A nanobody against a bacterial DUF1828 domain-containing protein

The starting design was a 120-residue nanobody that sat against a largely helical face of its target, a bacterial DUF1828 domain-containing protein, or possibly one domain of it. Every structure and every effect on binding described here came from computational prediction, and none was measured.

Target: MLTQQKYHGWVITLIPEHSGYLFECSFDEAQIKISDRNIYPTATQALKAAYRKADLEAAGLALIRFLNEIYGRCYYLTSNDHIALTSSILEFLK

Starting nanobody: QVQLVESGGGMVQPGGSLRLSCAASGFDFSYSYMSWVRRAPGKGPEWVSDIIPRFNLKWYADSVKGRFTISRDNAKNTLYLQMNSLKPEDTALYYCARYVYEGGELYSHWGQGTQVTVSS

The predicted pose of the binder on its target:
């Protein structure tokens, strides 16, 4: 049984595996799909992990948008700083 | 092994259009910070546009706003640059670049570039 659930604009799908469940979060008509690639022993554990991953993606996007907003208005934030901070957020989200 | 391969350059008259492509491999394309950068003859590199493919977040240099559009296809690991209303000052070697911050340092990877020539 594939269970799909909406969560803050995401669609979360639980995918049964031999030893548990994988999750997949999708956005924008499945143009964006994410998973942490872990197999969880229960559907409840997989769903909780899916919520956390979706929340982290949303938080990362908000931080990146904030950095873009202040970059042109903050004299001391160099282009190198902007790229490095944004890249660090992206590496964390992987 | 990170690879970035630009294509789609050529010669075009002022007012014309070209579409550049950048085929990427060897890294997580969607979670990357990527850009188009150009180098005109005898000049240093000039930033053109940034994109974060994951979120389709895009930024443009003032000199190209309204004329150039950056886009991507996450399934094909490919960036695009649609260049409209081309001017002679757009003549340059166009590079696709990818940035990663690791171990406290910012690294960049570049393709070979594709030549765009705008002349009457």
């Amino acid at each position: 049984m594939l269970t799909q659930q909406k969560y803050h604009g995401w669609v979360i799908t639980l995918i049964p595996e031999h030893s548990g469940y994988l999750f997949e979060c999708s956005f924008d008509e499945a143009q964006i799909k994410i998973s942490d690639r872990n197999i969880y022993p229960t559907a409840t554990q997989a769903l909780k992990a899916a919520y956390r991953k979706a929340d982290l993606e949303a938080a990362g996007l908000a931080l990146i948008r904030f950095l873009n907003e202040i970059y042109g208005r903050c004299y001391y934030l160099t282009s190198n700083d902007h790229i490095a901070l944004t890249s660090s957020i992206l590496e964390f989200l992987k | 092994q990170v690879q970035l391969v630009e294509s789609g350059g050529g010669m075009v008259q002022p007012g014309g259009s070209l579409r550049l492509s950048c085929a990427a491999s060897g890294f997580d394309f969607s979670y990357s910070y990527m850009s188009w950068v150009r180098r005109a003859p005898g000049k240093g590199p000039e930033w053109v546009s940034d994109i974060i493919p994951r979120f389709n977040l895009k930024w443009y240099a003032d000199s190209v706003k309204g004329r150039f559009t950056i886009s991507r296809d996450n399934a094909k690991n490919t960036l695009y640059l649609q260049m409209n209303s081309l001017k002679p000052e757009d003549t340059a070697l166009y590079y696709c670049a990818r940035y990663v911050y690791e171990g406290g340092e910012l690294y960049s990877h570049w393709g070979q570039g594709t030549q765009v020539t705008v002349s009457s």

Residues are numbered sequentially along each chain, not by an antibody scheme. In the nanobody's CDR2 loop, Ile52, Phe55 and Leu57 covered a hydrophobic patch formed by target Leu61, Ile64, Leu90 and Leu93. Nearby, binder Arg54 formed a salt bridge with target Glu57, and binder Trp59 met target Asn68. CDR1 reached the target's terminal Lys94, while CDR3 lay along its Ile83, Ala84 and Ser87. Each step altered the best design so far, called the template.

1. Incorporating Phe55Val and Leu57Trp was predicted to reduce affinity. Binder Phe55 had touched target Leu61, Ile64 and Leu93, whereas valine reached Leu61 and Ile32. The new tryptophan traded target Ile64 for Arg65, and the pose shifted. Poorer coverage of the hydrophobic patch was a plausible cause, though neither substitution could be blamed alone.

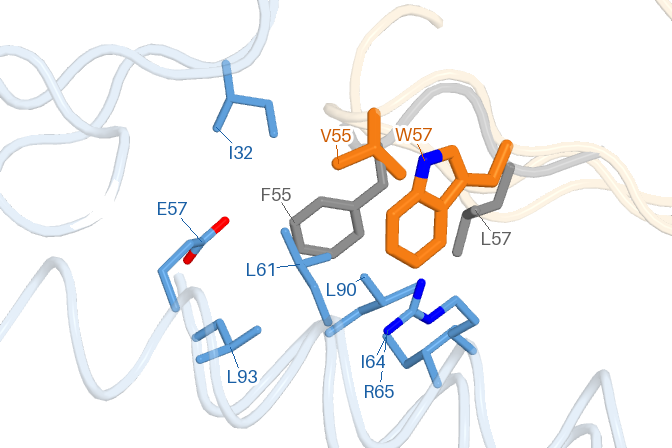
Phe55Val and Leu57Trp, with old side chains in gray, new ones in orange, and target residues including Leu61, Ile64, Arg65 and Leu93 in blue. Each close-up shows one of several predicted models, with close polar atoms joined by dashes; some don't hold up in repeat predictions, and the text doesn't count them.

2. The complex bearing Asp28Ser was likely tighter than the template's. The aspartate had rested against target Lys94, while serine found no lasting partner. Binder Tyr31 left target Glu57, Leu93 and Lys94 for Ile32, and binder Tyr33 gained target Ser87 and Leu90, so the benefit may have come from CDR1 resettling. This variant became the template.

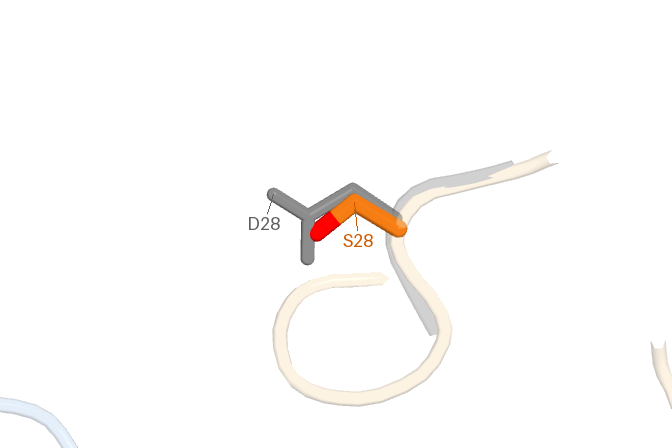
Asp28Ser, with the old binder laid onto the new pose and no target residue near enough to draw.

3. With Tyr31Asp and Tyr99His, the modelled complex seemed more loosely bound. Aspartate lost the contact that binder Tyr31 had made with target Ile32, while histidine kept its predecessor's contact with target Ile83. Suspicion fell on position 31, but the pair could not settle the matter, and neither was kept.

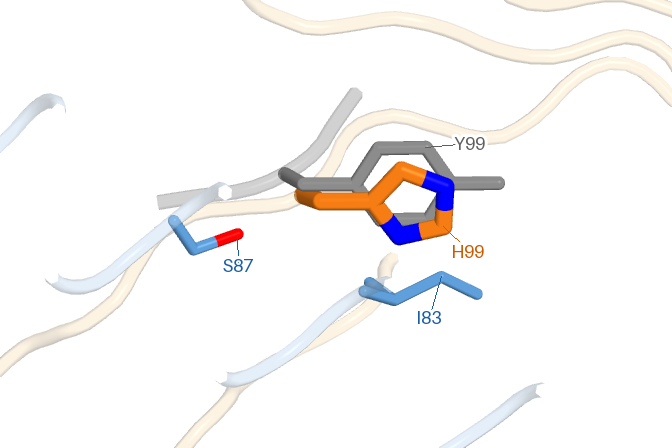
Tyr99His beside target Ile83 and Ser87.

4. Tyr31Asp alone, set against the template, left the predicted advantage with the template. The contact with target Ile32 vanished again, as did binder Asn56's contact with target Ala30. A short, charged side chain was probably a poor replacement for a ring lying against isoleucine.

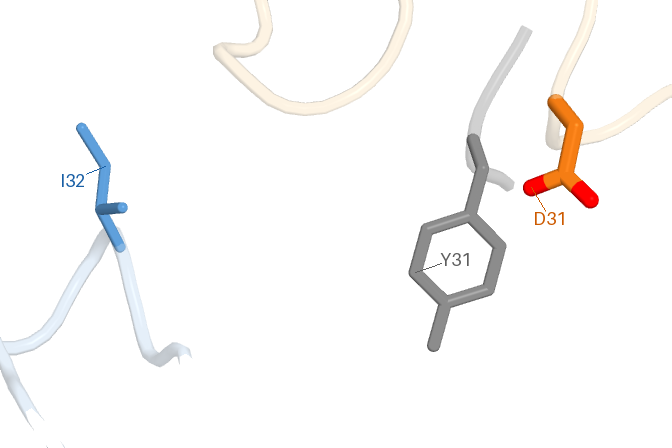
Tyr31Asp beside target Ile32.

5. Incorporating Trp59Arg and Tyr99His was expected to boost affinity. Tryptophan had simply leaned on target Asn68. Arginine lay against target Ile64 and Asn68 and hydrogen-bonded to His82, Thr86 and the Ile64 backbone. Binder His99 stayed on target Ile83, and the framework backbone at Pro45 and Trp47 gained hydrogen bonds to target Ser79 and Tyr71, although binder Tyr31 left target Ile32. Arginine's reach and hydrogen-bond donors offered a likely explanation, but this step did not separate the substitutions. Both entered the template.

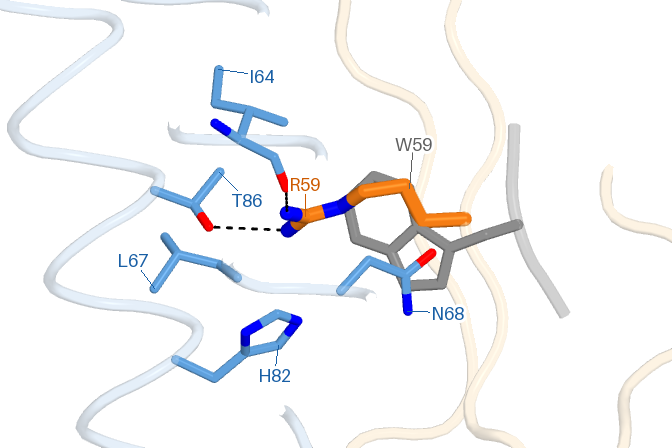
Trp59Arg among target Ile64, Asn68, His82 and Thr86.

6. The complex bearing Arg54Phe was likely far looser than the template's. Despite lying near the positive target Lys53, arginine had paired with Glu57, touched Leu90 and Leu93, and hydrogen-bonded to the Leu93 backbone. Phenylalanine could supply neither polar interaction, which may explain why the variant could not be placed reliably.

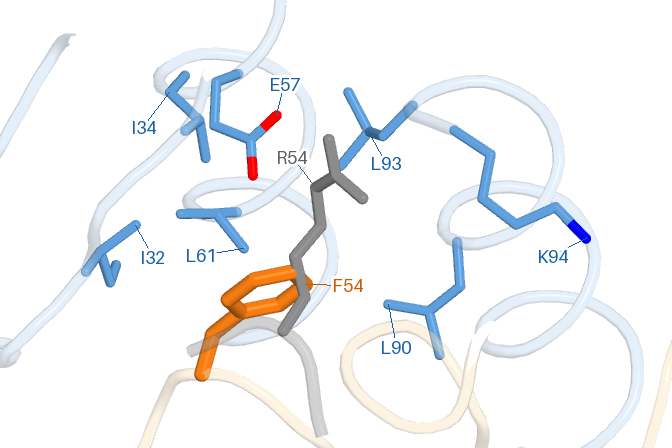
Arg54Phe with target residues including Glu57, Leu90 and Leu93.

7. With Tyr33Ile, the computed complex seemed much more loosely bound. Isoleucine retained the tyrosine's contacts with target Thr86 and Ser87 but lost Leu90, and binder Phe55 parted from target Gly60. Losing Leu90 may have mattered, though such modest changes hardly explained so large a drop.

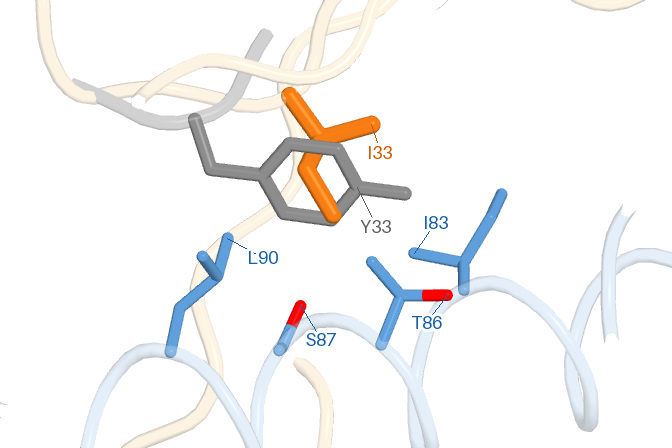
Tyr33Ile beside target Thr86, Ser87 and Leu90.

8. Tyr31Asp against the current template was a predicted tie. Neither side chain held a stable contact with the target. Unlike in step 4, the tyrosine was already away from target Ile32, so there was apparently little to lose. The template kept Tyr31.

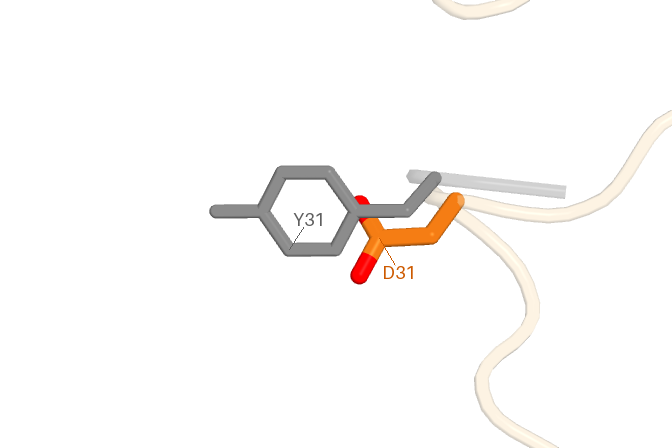
Tyr31Asp, with no target residue close enough to show.

9. Incorporating Arg54Ile and Tyr101Phe was predicted to reduce affinity sharply. No dependable binding arrangement emerged. In the template, binder Arg54 had paired with target Glu57, and binder Tyr101 had lain over target Ser87, Ser88 and Glu91. Step 6 suggested that losing arginine could suffice, leaving the phenylalanine's effect unknown.

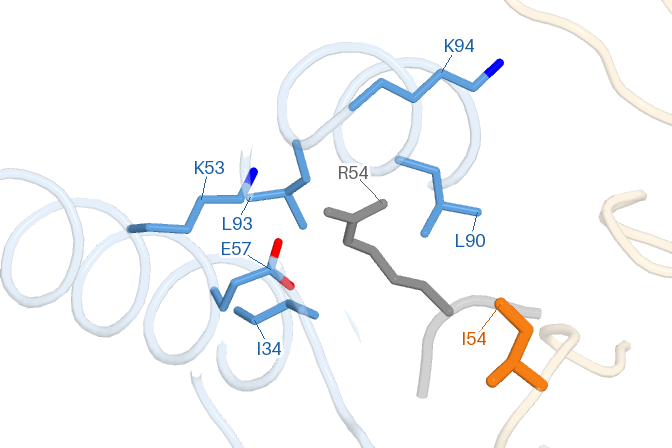
Arg54Ile, with the variant laid onto the template's pose near target Lys53, Glu57 and Leu93.

10. The complex bearing Tyr101Ser was likely about as tight as the template's. Serine gave up target Ser87 and Ser88 but hydrogen-bonded to Glu91. Elsewhere, framework hydrogen bonds disappeared while new packing appeared, including binder Tyr31 on target Ile32. Gains and losses may have cancelled, and the template stood.

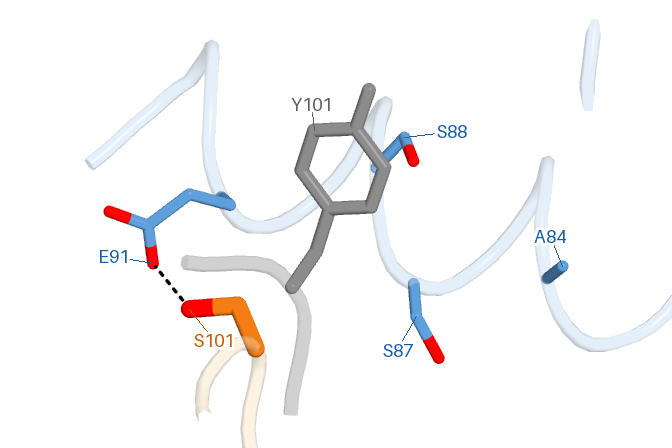
Tyr101Ser beside target Ala84, Ser87, Ser88 and Glu91.

11. With Tyr101Arg, the modelled complex seemed just as tightly bound. Of the tyrosine's partners, arginine kept only target Glu91, without forming a salt bridge, and binder Leu106 lost target Ile83. Position 101 appeared tolerant, and tyrosine stayed.

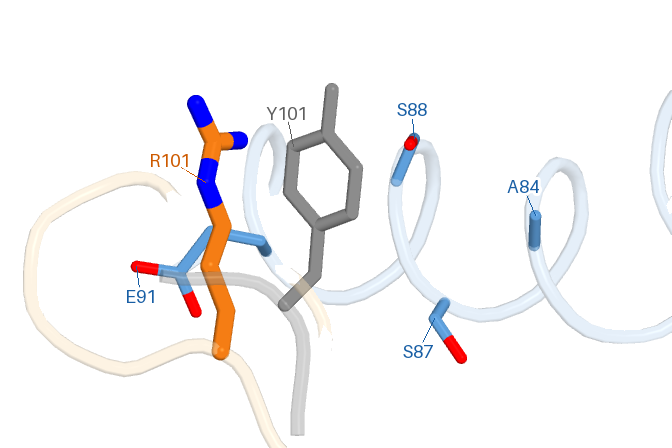
Tyr101Arg beside target Ala84, Ser87, Ser88 and Glu91.

12. Tyr33Asn, set against the template, gave the predicted advantage to the variant. Asparagine released target Thr86 and Ser87 but kept Leu90, the reverse of isoleucine in step 7. Binder Tyr31, Arg54 and Phe55 gained target Ile32, Ile34 and Trp10, respectively, although some other CDR2 contacts lapsed. A compact polar residue perhaps let the neighbouring loops settle more favorably. This variant became the template.

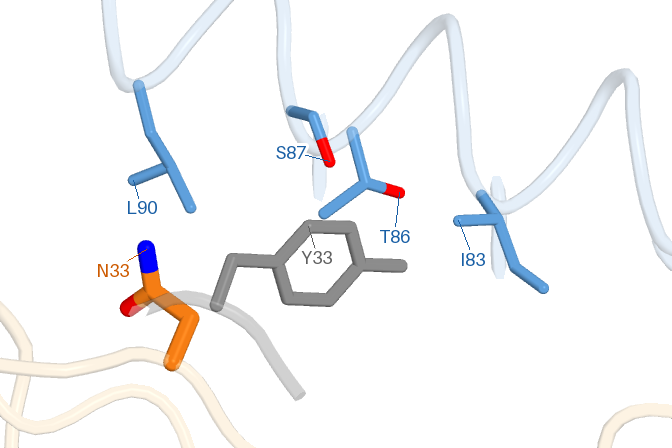
Tyr33Asn beside target Thr86, Ser87 and Leu90.

13. Incorporating Arg59Trp, a return to the original residue, was expected to reduce affinity greatly. Tryptophan touched target Ile64, Arg65 and Asn68 but lacked arginine's hydrogen bonds to Thr86 and the Ile64 backbone. The framework's bonds to target Ser79 also went. Because binder His99 was unchanged, this step isolated the value of Arg59 in this template.

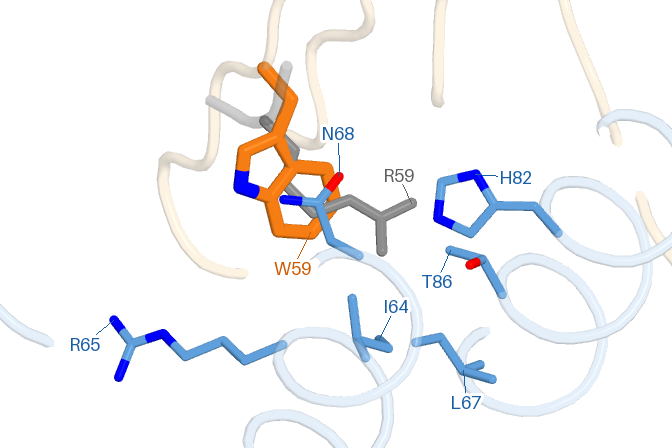
Arg59Trp among target Ile64, Arg65, Asn68 and Thr86.

14. The complex bearing Arg59Leu was likely looser than the template's. Leucine reached only target Asn68, and the framework again lost target Ser79. New hydrogen bonds elsewhere, to target Gln31, Tyr71 and Ser87, may have softened the loss. Hydrophobic bulk apparently could not replace arginine's polar link between the helices.

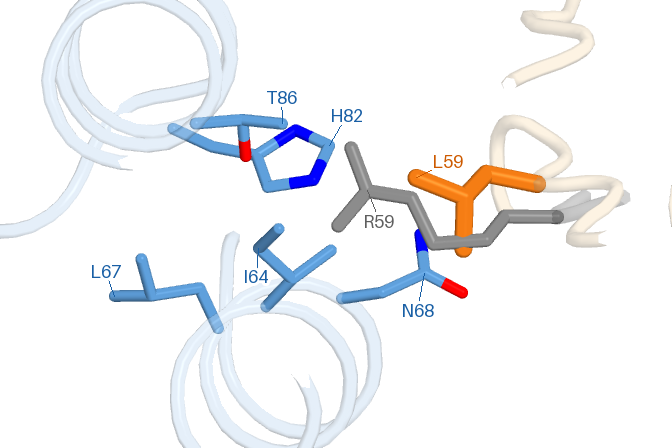
Arg59Leu among target Ile64, Asn68, His82 and Thr86.

15. With Arg54Leu, the computed complex seemed far more loosely bound, and its geometry was uncertain. Leucine might have suited arginine's hydrophobic neighbours, target Ile34 and Leu93, but could not bond to Glu57 or the Leu93 backbone. As with phenylalanine, the missing charged tip was the probable cause.

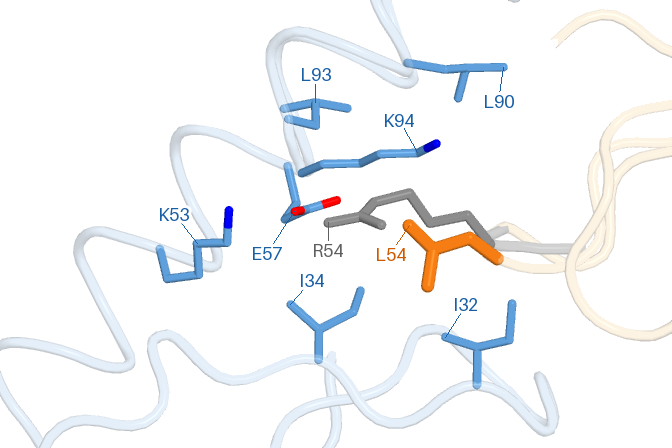
Arg54Leu, with the variant laid onto the template's pose near target Ile34, Glu57 and Leu93.

16. Tyr31Phe against the template left the predicted advantage with the template. Removing just the hydroxyl cost the contact with target Ile32. The tyrosine had shown no hydrogen bond to the target here, so the contacts did not reveal why its hydroxyl mattered.

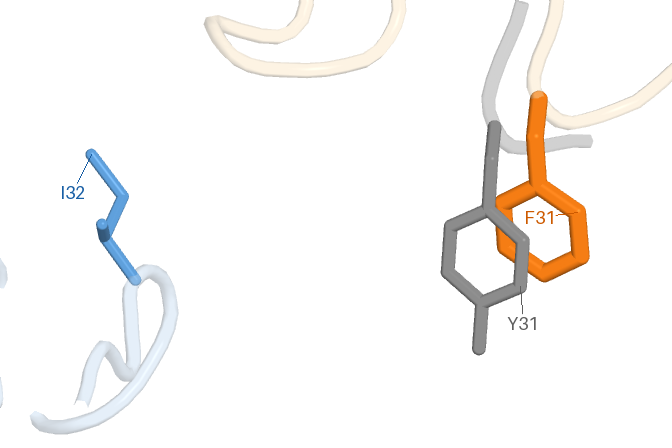
Tyr31Phe beside target Ile32.

The best design overall came from step 12 and carried Asp28Ser, Tyr33Asn, Trp59Arg and Tyr99His. It was predicted to bind far better than the starting nanobody, with a confidently modelled interface.

Final nanobody: QVQLVESGGGMVQPGGSLRLSCAASGFSFSYSNMSWVRRAPGKGPEWVSDIIPRFNLKRYADSVKGRFTISRDNAKNTLYLQMNSLKPEDTALYYCARHVYEGGELYSHWGQGTQVTVSS

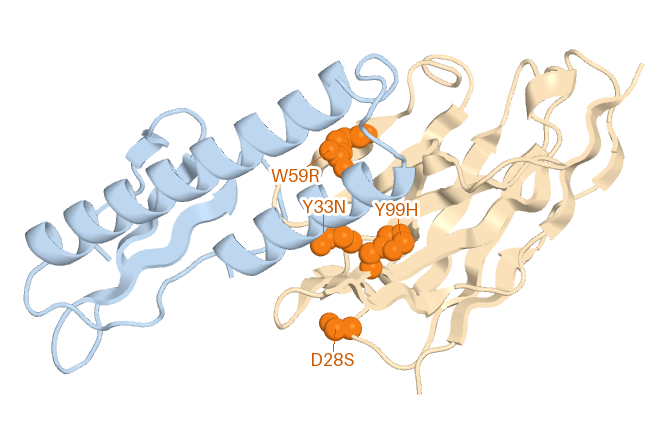
The whole final complex, with the target in pale blue, the binder in pale orange, and side chains that differ from the start as orange spheres.

For this target, the predictions favored a hydrophobic CDR2 centre flanked by arginines. Binder Arg54 paired with target Glu57 and bonded to the Leu93 backbone, while binder Arg59 linked target Thr86 to the Ile64 backbone. Between them, the ring of binder Phe55 covered target Trp10, Leu61, Ile64, Leu90 and Leu93, although it was never changed alone. The framework around Trp47 extended the interface to target Tyr71 and Ser79, and binder His99 and Leu106 covered target Ile83.

In CDR1, the predictions preferred serine to aspartate at 28, asparagine to tyrosine at 33, and tyrosine at 31 whenever it reached target Ile32. Binder position 101 accepted tyrosine, serine or arginine about equally. The changes they most strongly discouraged were hydrophobic replacements for Arg54, tryptophan at 59 and isoleucine at 33, with leucine at 59 also unfavorable.